Designing a minibinder against a bacterial RNA polymerase sigma factor

The target, a bacterial RNA polymerase sigma factor: MNPEQQTDAELVQSSLKNADNFAYLVERYESRLTRYIRRFTGLDTPSVEDILQEAFIKIYINLNDFNTSLSFSSWAYRIVHNEAINTIKKAKRKKTVPLETDEADVKNLIDILKSDSDLPEEFSRKERIKKIRDVLSMLSPKYQEILVLRYLEDMDYKTIGDVLMMPIGTVGTLVNRAKKQFKTIARKNNLIS

The starting binder, 84 residues long: MYYVMFFVKRKKLEKFEEELKKTAKDAEIKVRVLKHYALIWVTDFTSLKTVREIAEEFNVGYVAFDEDDKNGLKIAYRYPRDKR

Predicted structure:
């Protein structure tokens, strides 16, 4: 069967029976998880690679303990998220590179702002991208995490709750608070009126 | 005998694979190169000590299995960030 047509659950089962098949899960998730780590950590490329390498080993070692009440995607993101947080705490390092945010990401974040305010037309595309990225980086870490998951990873509230190990109601409250702080900082930095 | 999966950063692959071929010259080696990493599977590895030594030298992660264990239970592993 074509691996691209197999579900995550099917690939997990085949990986438990034959370790060779784990490569299909790594290939499916490698790029997206790399971008996720870069979107909220601001760590350099070698550090992001170290995080993801260890996370995939953890995923493989714990594969037979995978809780089928979660999607594999949510479980993999949870492991990567926890490894990234632990790396930041242990290193005591500040962010060394800008958070990864492409033009599509900027459009999603702009929609938060458009609901209540006009964007100044004088900003070029590159200036707007930079300002949005700067505002995102000024949020508290918790609010950065929730906006990245919600608007950049395009996760629904249930999935975010699975990744962050919190109730759906708590996710909703945090999303609303994060949006409010994002707008406040954007206004202070002249991105909106 | 042991079945070993190595998880290797792409930039280390050439040197690690070269040393692995010398160390496990009678074993079958399969390599899957991905965007940032490579997975290397080695069958018929005779010594867990040798697996540990080469992995530590190159700071490479691995998971090892007994080839007779149909349930896929791991018998040894290493995370690459710990040198001990």
């Amino acid at each position: 069967m074509n691996p691209e047509q197999q579900t995550d659950a099917e690939l997990v089962q085949s990986s438990l029976k034959n370790a060779d098949n784990f490569a299909y899960l790594v290939e499916r998730y490698e790029s997206r998880l790399t971008r996720y780590i870069r979107r909220f950590t601001g760590l350099d490329t070698p550090s992001v690679e170290d995080i993801l390498q260890e996370a995939f080993i953890k995923i493989y070692i714990n594969l037979n303990d995978f809780n089928t009440s979660l999607s594999f995607s949510s479980w993999a993101y949870r492991i990567v998220h926890n490894e990234a947080i632990n790396t930041i705490k242990k290193a005591k390092r500040k962010k060394t590179v800008p958070l990864e945010t492409d033009e599509a990401d900027v459009k999603n974040l702009i929609d938060i702002l458009k609901s209540d305010s006009d964007l100044p037309e004088e900003f070029s595309r590159k200036e707007r991208i930079k300002k949005i990225r700067d505002v995102l980086s000024m949020l508290s870490p918790k609010y950065q995490e929730i906006l990245v998951l919600r608007y950049l990873e395009d996760m629904d509230y249930k999935t975010i709750g699975d990744v962050l190990m919190m109730p759906i109601g708590t996710v909703g409250t945090l999303v609303n608070r994060a949006k409010k702080q994002f707008k406040t900082i954007a206004r202070k930095n002249n991105l909106i009126s | 005998m042991y079945y070993v999966m190595f998880f290797v950063k792409r930039k280390k692959l050439e040197k690690f694979e070269e040393e692995l071929k010398k160390t496990a010259k009678d074993a079958e080696i399969k390599v899957r190169v991905l965007k940032h990493y490579a997975l290397i599977w080695v069958t018929d590895f005779t010594s867990l000590k040798t697996v540990r030594e080469i992995a530590e030298e190159f700071n490479v992660g691995y998971v090892a299995f007994d080839e007779d264990d149909k349930n896929g239970l791991k018998i040894a592993y290493r995370y690459p960030r710990d040198k001990r």

The site is almost entirely helical. Target residues A19, F22, A23, V26, L52, F56, I57, Y60 and I61 offer nonpolar surface, alongside the acidic D20, E27, E30, E49, D50 and E54. The binder meets them mainly with strands and loops.

All structures and effects on binding here are a model's presumably reasonable guesses, not measurements. Each trial changes binder residues in the parent, the best design so far.

Trial 1. Binder loop residue R81 touches target D50, forms salt bridges with E54 and E83, and hydrogen-bonds to T87. Would R81W disrupt binding? Prediction: Yes, binding weakens, and the parent stays. Tryptophan keeps only the D50 contact, and losing the charge pairs probably explains the drop.

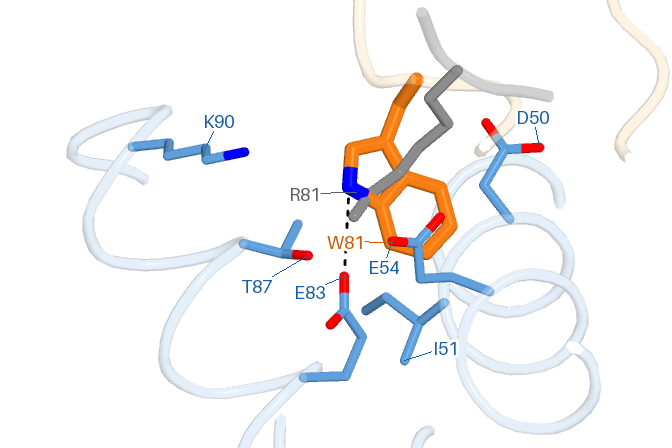
R81W near target D50, E54, E83 and T87, with the old side chain gray, the new one orange and target residues blue. Each close-up shows one of several predicted models, with close polar atoms joined by dashes; the text follows the consensus of the predictions, so the two can differ.

Trial 2. In the binder, helix residue K11 has no steady contact, loop residue L34 touches target V26 and E27, K35's backbone bonds to target E30, and strand residue W41 covers target A19, D20 and A23. Would K11R/L34F/K35E/W41F hurt the binder's grip? Prediction: No, it would improve it, and this becomes the parent. R11 pairs with target E49, F34 adds A23, E35 hydrogen-bonds to S31, and F41 gives up A19. The added contacts plausibly help, but no single change can take the credit.

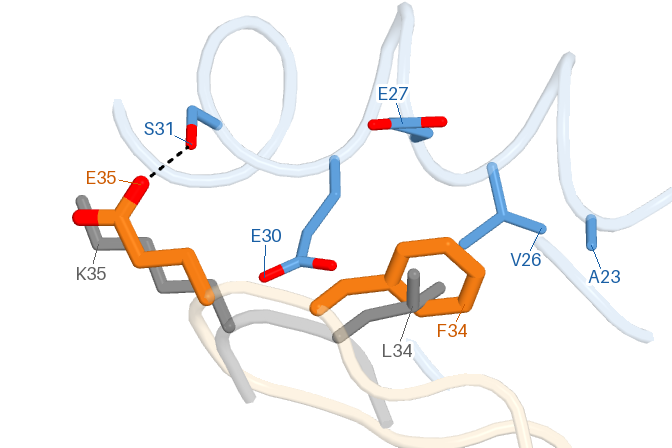
L34F and K35E beside target A23, V26, E27, E30 and S31.

Trial 3. On the binder's strands, M5 touches target F22 and Y60, R32 meets A23 and pairs with E27, and F41 touches D20 and A23. Binder F34 covers target A23, V26 and E27. In what direction, if any, would M5F/R32M/F34Y/F41Y move binding? Prediction: Sharply downward, so the changes are dropped. The binder can no longer be placed reliably, leaving no contacts to show which change is responsible.

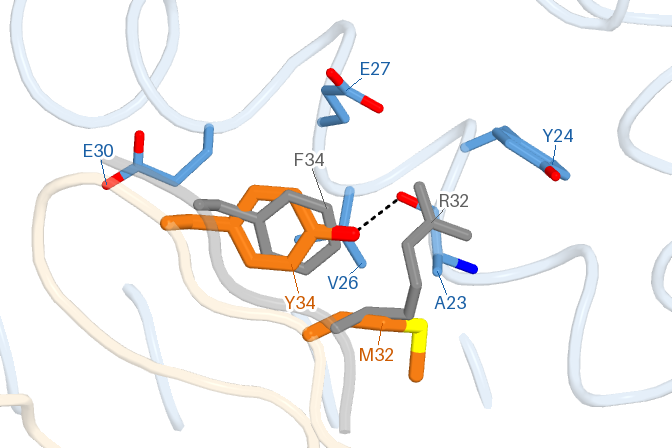
F34Y and R32M near target A23, V26 and E27.

Trial 4. At the binder's tail, K83 grazes target K90, and R84 grazes N86 and K90. Is it true that K83Q/R84Q would leave binding unaffected? Prediction: Yes, essentially unaffected, and the parent stays. Q83 still brushes K90 and Q84 has no lasting partner, suggesting that these charges contribute little.

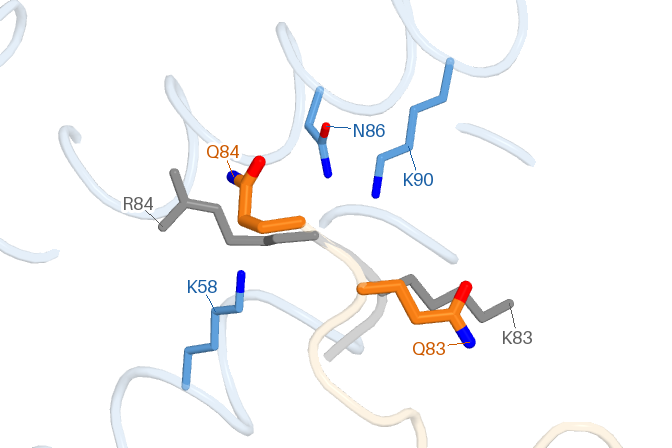
K83Q and R84Q with target K58, N86 and K90.

Trial 5. Binder loop residue H36 rests against target E30 and bonds to it through the backbone, while K70, in another loop, has no steady contact. Would H36D/K70F disrupt binding? Prediction: Yes, severely, and neither change is kept. D36 retains the backbone bond but puts a negative charge beside E30, while F70 reaches target K17, N18 and A19. Repulsion is a likely cause, though this trial cannot separate the two changes.

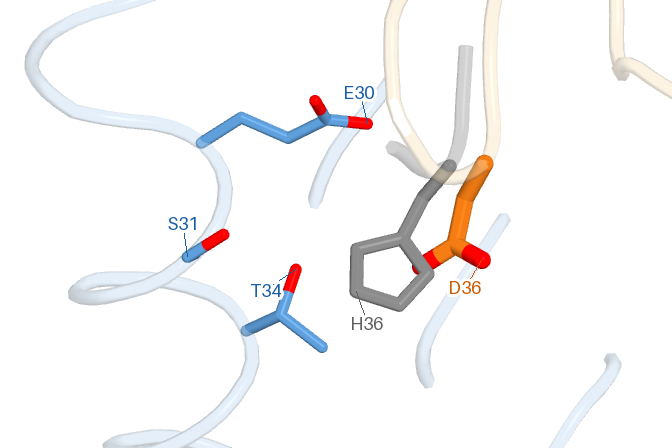
H36D beside target E30, S31 and T34.

Trial 6. Binder loop residue Y79 only brushes target I57 in this parent. Would Y79K hurt the binder's grip? Prediction: Yes, it would weaken binding, so tyrosine stays. K79 touches target E54, but neighboring binder residue R78 loses its salt bridge to E54 and its contact with I57. The adjacent positive charges may compete for one acid.

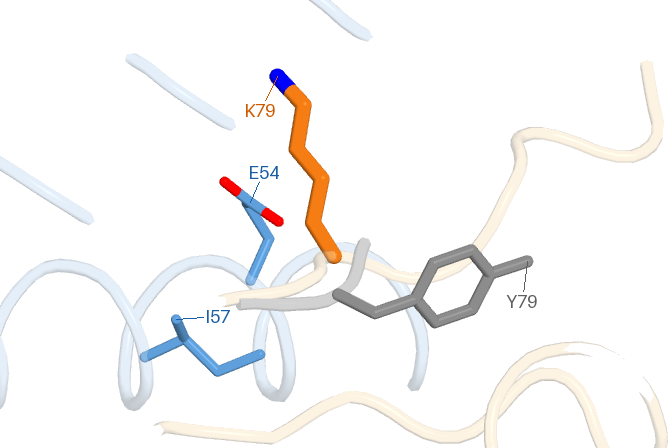
Y79K with target E54 and I57.

Trial 7. Binder K83, in the tail, makes only glancing contact with target K90. In what direction, if any, would K83Q alone move binding? Prediction: No direction; it stays put, as does the parent. Q83 has no steady contact, which again suggests that this position matters little.

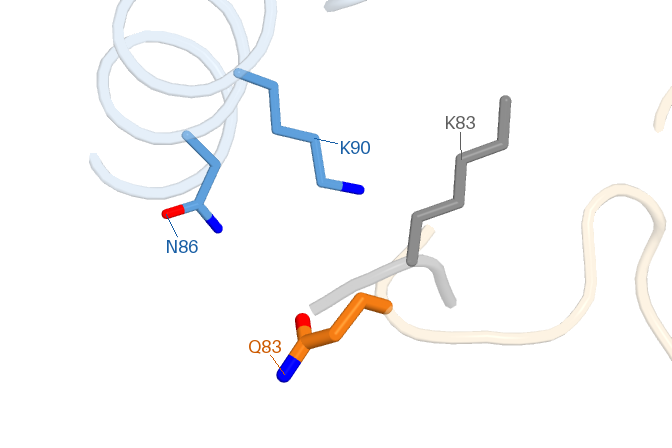
K83Q near target N86 and K90.

Trial 8. Recall that binder H36 lies against target E30 and shares a backbone hydrogen bond with it. Is it true that H36D alone would leave binding unaffected? Prediction: No, binding would drop steeply, and the parent stands. D36 sits near E30's negative charge, and the backbone bond is gone. Aspartate is enough to do the damage without K70F, most likely through repulsion.

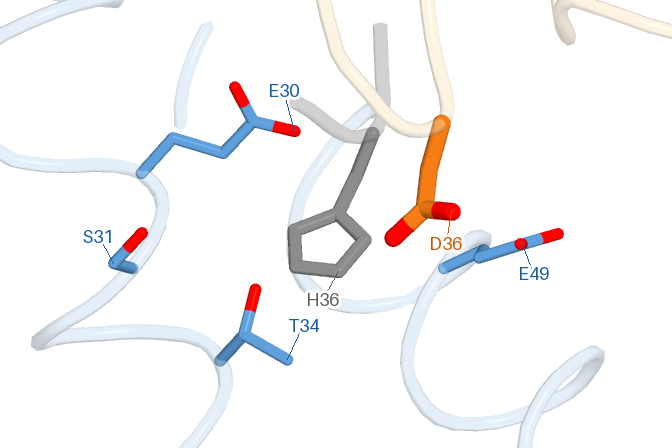
H36D with target E30, S31, T34 and E49.

Trial 9. Binder loop residues K70 and G72 both lack a steady target partner. Would K70F/G72Q disrupt binding? Prediction: Yes, binding weakens, and the pair is discarded. F70 skims target K17 and Q72 finds no partner. Elsewhere, binder R78 loses target E54 and I57, though other contacts form. The local contacts do not explain the drop; perhaps the loop needs glycine's flexibility.

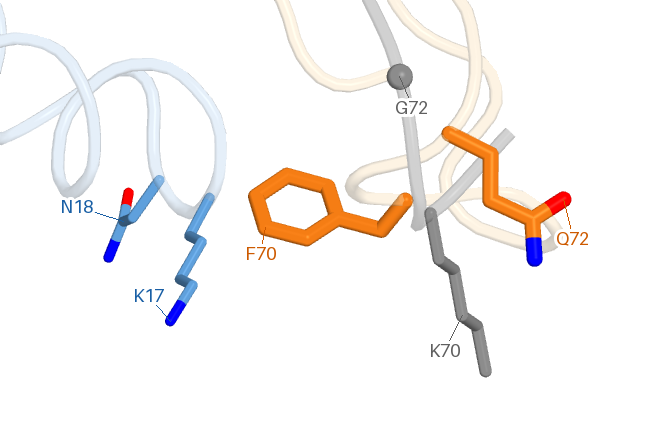
K70F and G72Q with target K17 and N18.

Trial 10. Binder Y37, on the third strand, touches target E30, E49, L52 and Q53, and hydrogen-bonds to the backbones of E49 and Q53. Would Y37L hurt the binder's grip? Prediction: No, it would improve it, giving a new parent. L37 nestles against target L52, Q53 and F56, and its backbone bonds to E30. Binder H36 also gains a hydrogen bond to target E49. The smaller, nonpolar leucine probably fits this hydrophobic patch better and lets the adjoining loop settle.

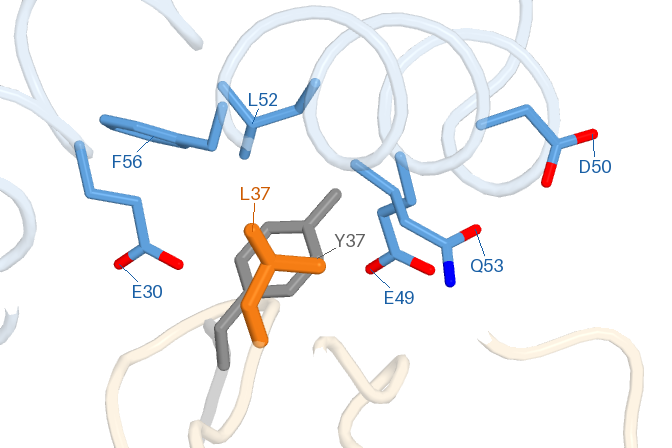
Y37L among target E30, E49, L52, Q53 and F56.

Trial 11. Binder strand residues Y3 and F41 meet target A19 and D20, with Y3 hydrogen-bonding to D20. Binder L37 contacts target E30, L52, Q53 and F56, and binder loop residue V60 grazes Q53. In what direction, if any, would Y3A/L37V/F41P/V60A move binding? Prediction: Far downward, so the parent remains. No dependable bound arrangement emerges. Smaller side chains presumably sacrifice packing, and proline may break the strand's hydrogen bonding, but these effects cannot be separated.

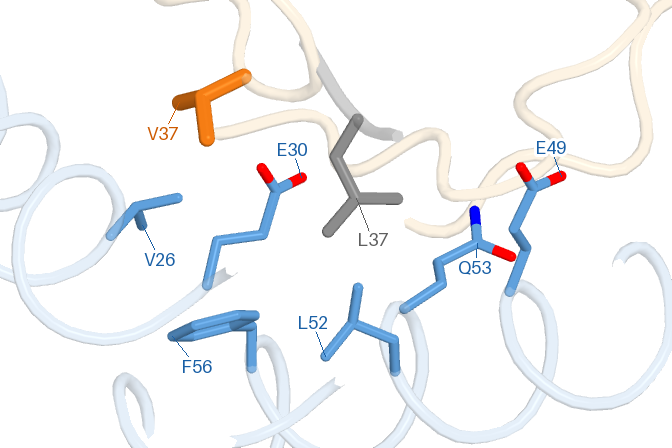
L37V, overlaid on the parent's pose, with target V26, E30, L52, Q53 and F56.

Trial 12. Binder H36 now touches target E30, T34, E49 and L52, with hydrogen bonds to E30 and E49, while binder K70 remains unengaged. Is it true that H36L/K70F would leave binding unaffected? Prediction: No, binding would rise, and both changes carry forward. L36 keeps the backbone bond to E30 and lies against E49 and L52. F70 makes no steady contact, so leucine's nonpolar packing is the likelier cause, although H36L is not tested alone.

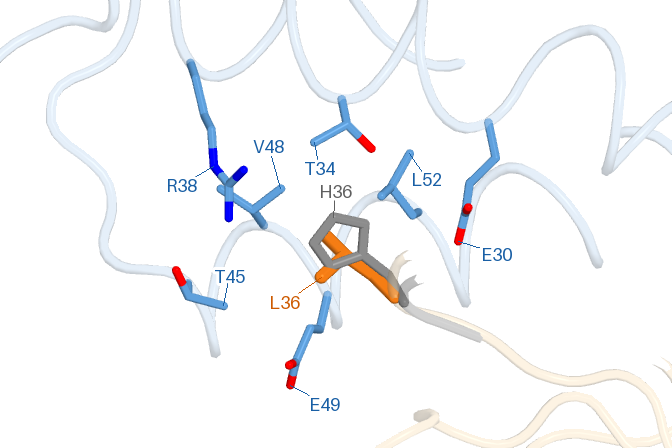
H36L among target E30, T34, V48, E49 and L52.

Trial 13. Binder F34 covers target A23, V26 and E27, while L37 meets L52, Q53 and F56 and bonds to E30. Would F34W/L37H disrupt binding? Prediction: Yes, binding weakens, and the parent holds. W34 adds a contact with target E30 and a hydrogen bond to E27, but H37 loses L52, and binder positions 35 and 37 lose their backbone bonds to E30. Polar histidine may suit the patch poorly, or bulky tryptophan may displace the loop.

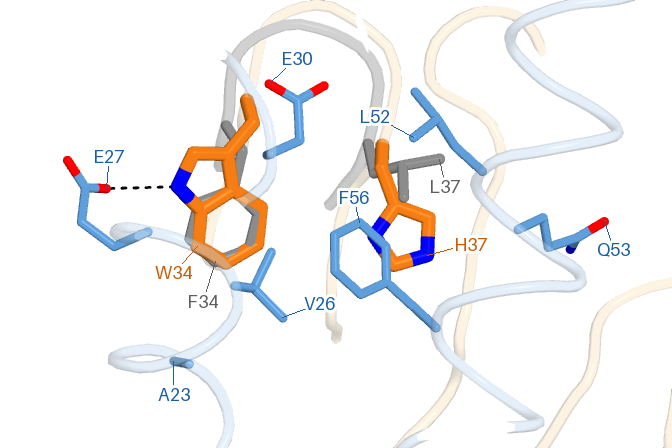
F34W and L37H with target A23, V26, E27, E30, L52, Q53 and F56.

Trial 14. Binder helix residue R11 leans on target E49 and forms a salt bridge with it. Would R11K hurt the binder's grip? Prediction: No, binding should hold steady, and the parent keeps arginine. Lysine preserves the bridge, so either positive side chain seems to serve.

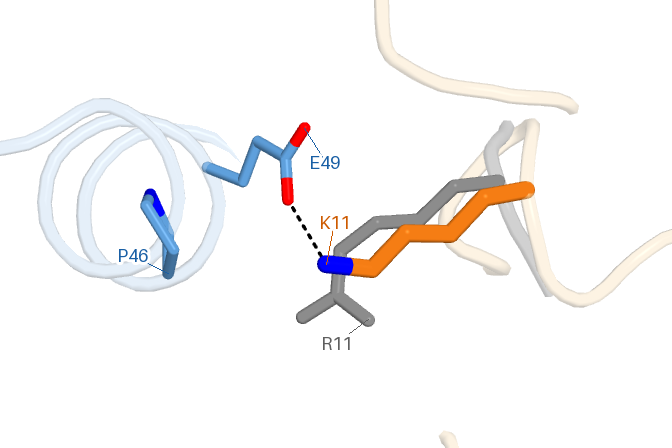
R11K near target P46 and E49.

Trial 15. Binder F41, on the third strand, rests on target D20 and A23. In what direction, if any, would F41Y move binding? Prediction: Neither way, so phenylalanine stays. Y41 touches target A19 and D20 and hydrogen-bonds to their backbones, but leaves A23. The new bonds may merely repay the cost of taking the hydroxyl out of water.

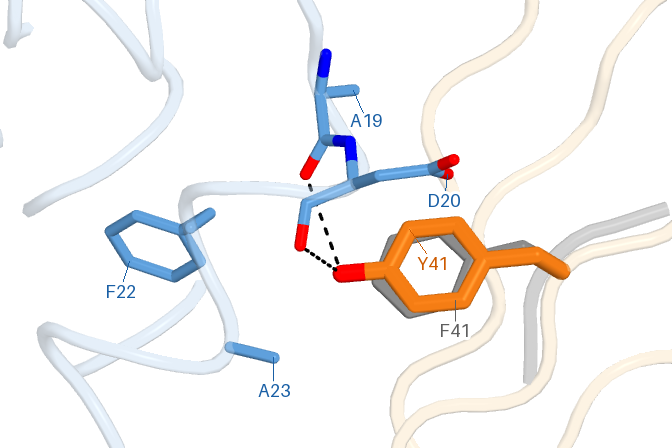
F41Y beside target A19, D20, F22 and A23.

The best design comes from trial 12 and carries K11R/L34F/K35E/H36L/Y37L/W41F/K70F. It is predicted to bind far better than the start, with a confidently modelled interface.

Its sequence: MYYVMFFVKRRKLEKFEEELKKTAKDAEIKVRVFELLALIFVTDFTSLKTVREIAEEFNVGYVAFDEDDFNGLKIAYRYPRDKR

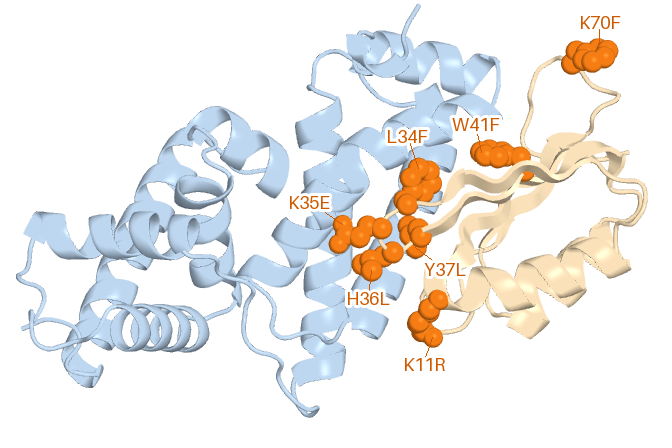
The final complex, with the target pale blue, the binder pale orange and side chains that differ from the start as orange spheres.

What does this target want from a binder? The predictions favor nonpolar side chains over its hydrophobic face. Binder L36 and L37 together cover target L52 and F56, and binder F34 covers target A23 and V26, while the backbone of positions 35 to 37 bonds to target E30. Binder M5, F7, V63, F65, Y77, Y79 and P80 spread across target F22, I57, Y60 and I61, though most are not tested individually.

Around that face, the predictions favor partners for the target's acids: binder Y3 for D20, K9 for D50, and arginine or lysine at 11 for E49. Binder position 41 accepts phenylalanine or tyrosine, and the tail tolerates glutamine. Above all, they argue against aspartate at binder position 36, although glutamate at 35 is tolerated. They also disfavor R81W, Y79K and the pairs F34W/L37H and K70F/G72Q, and counsel caution when replacing several strand contacts at once.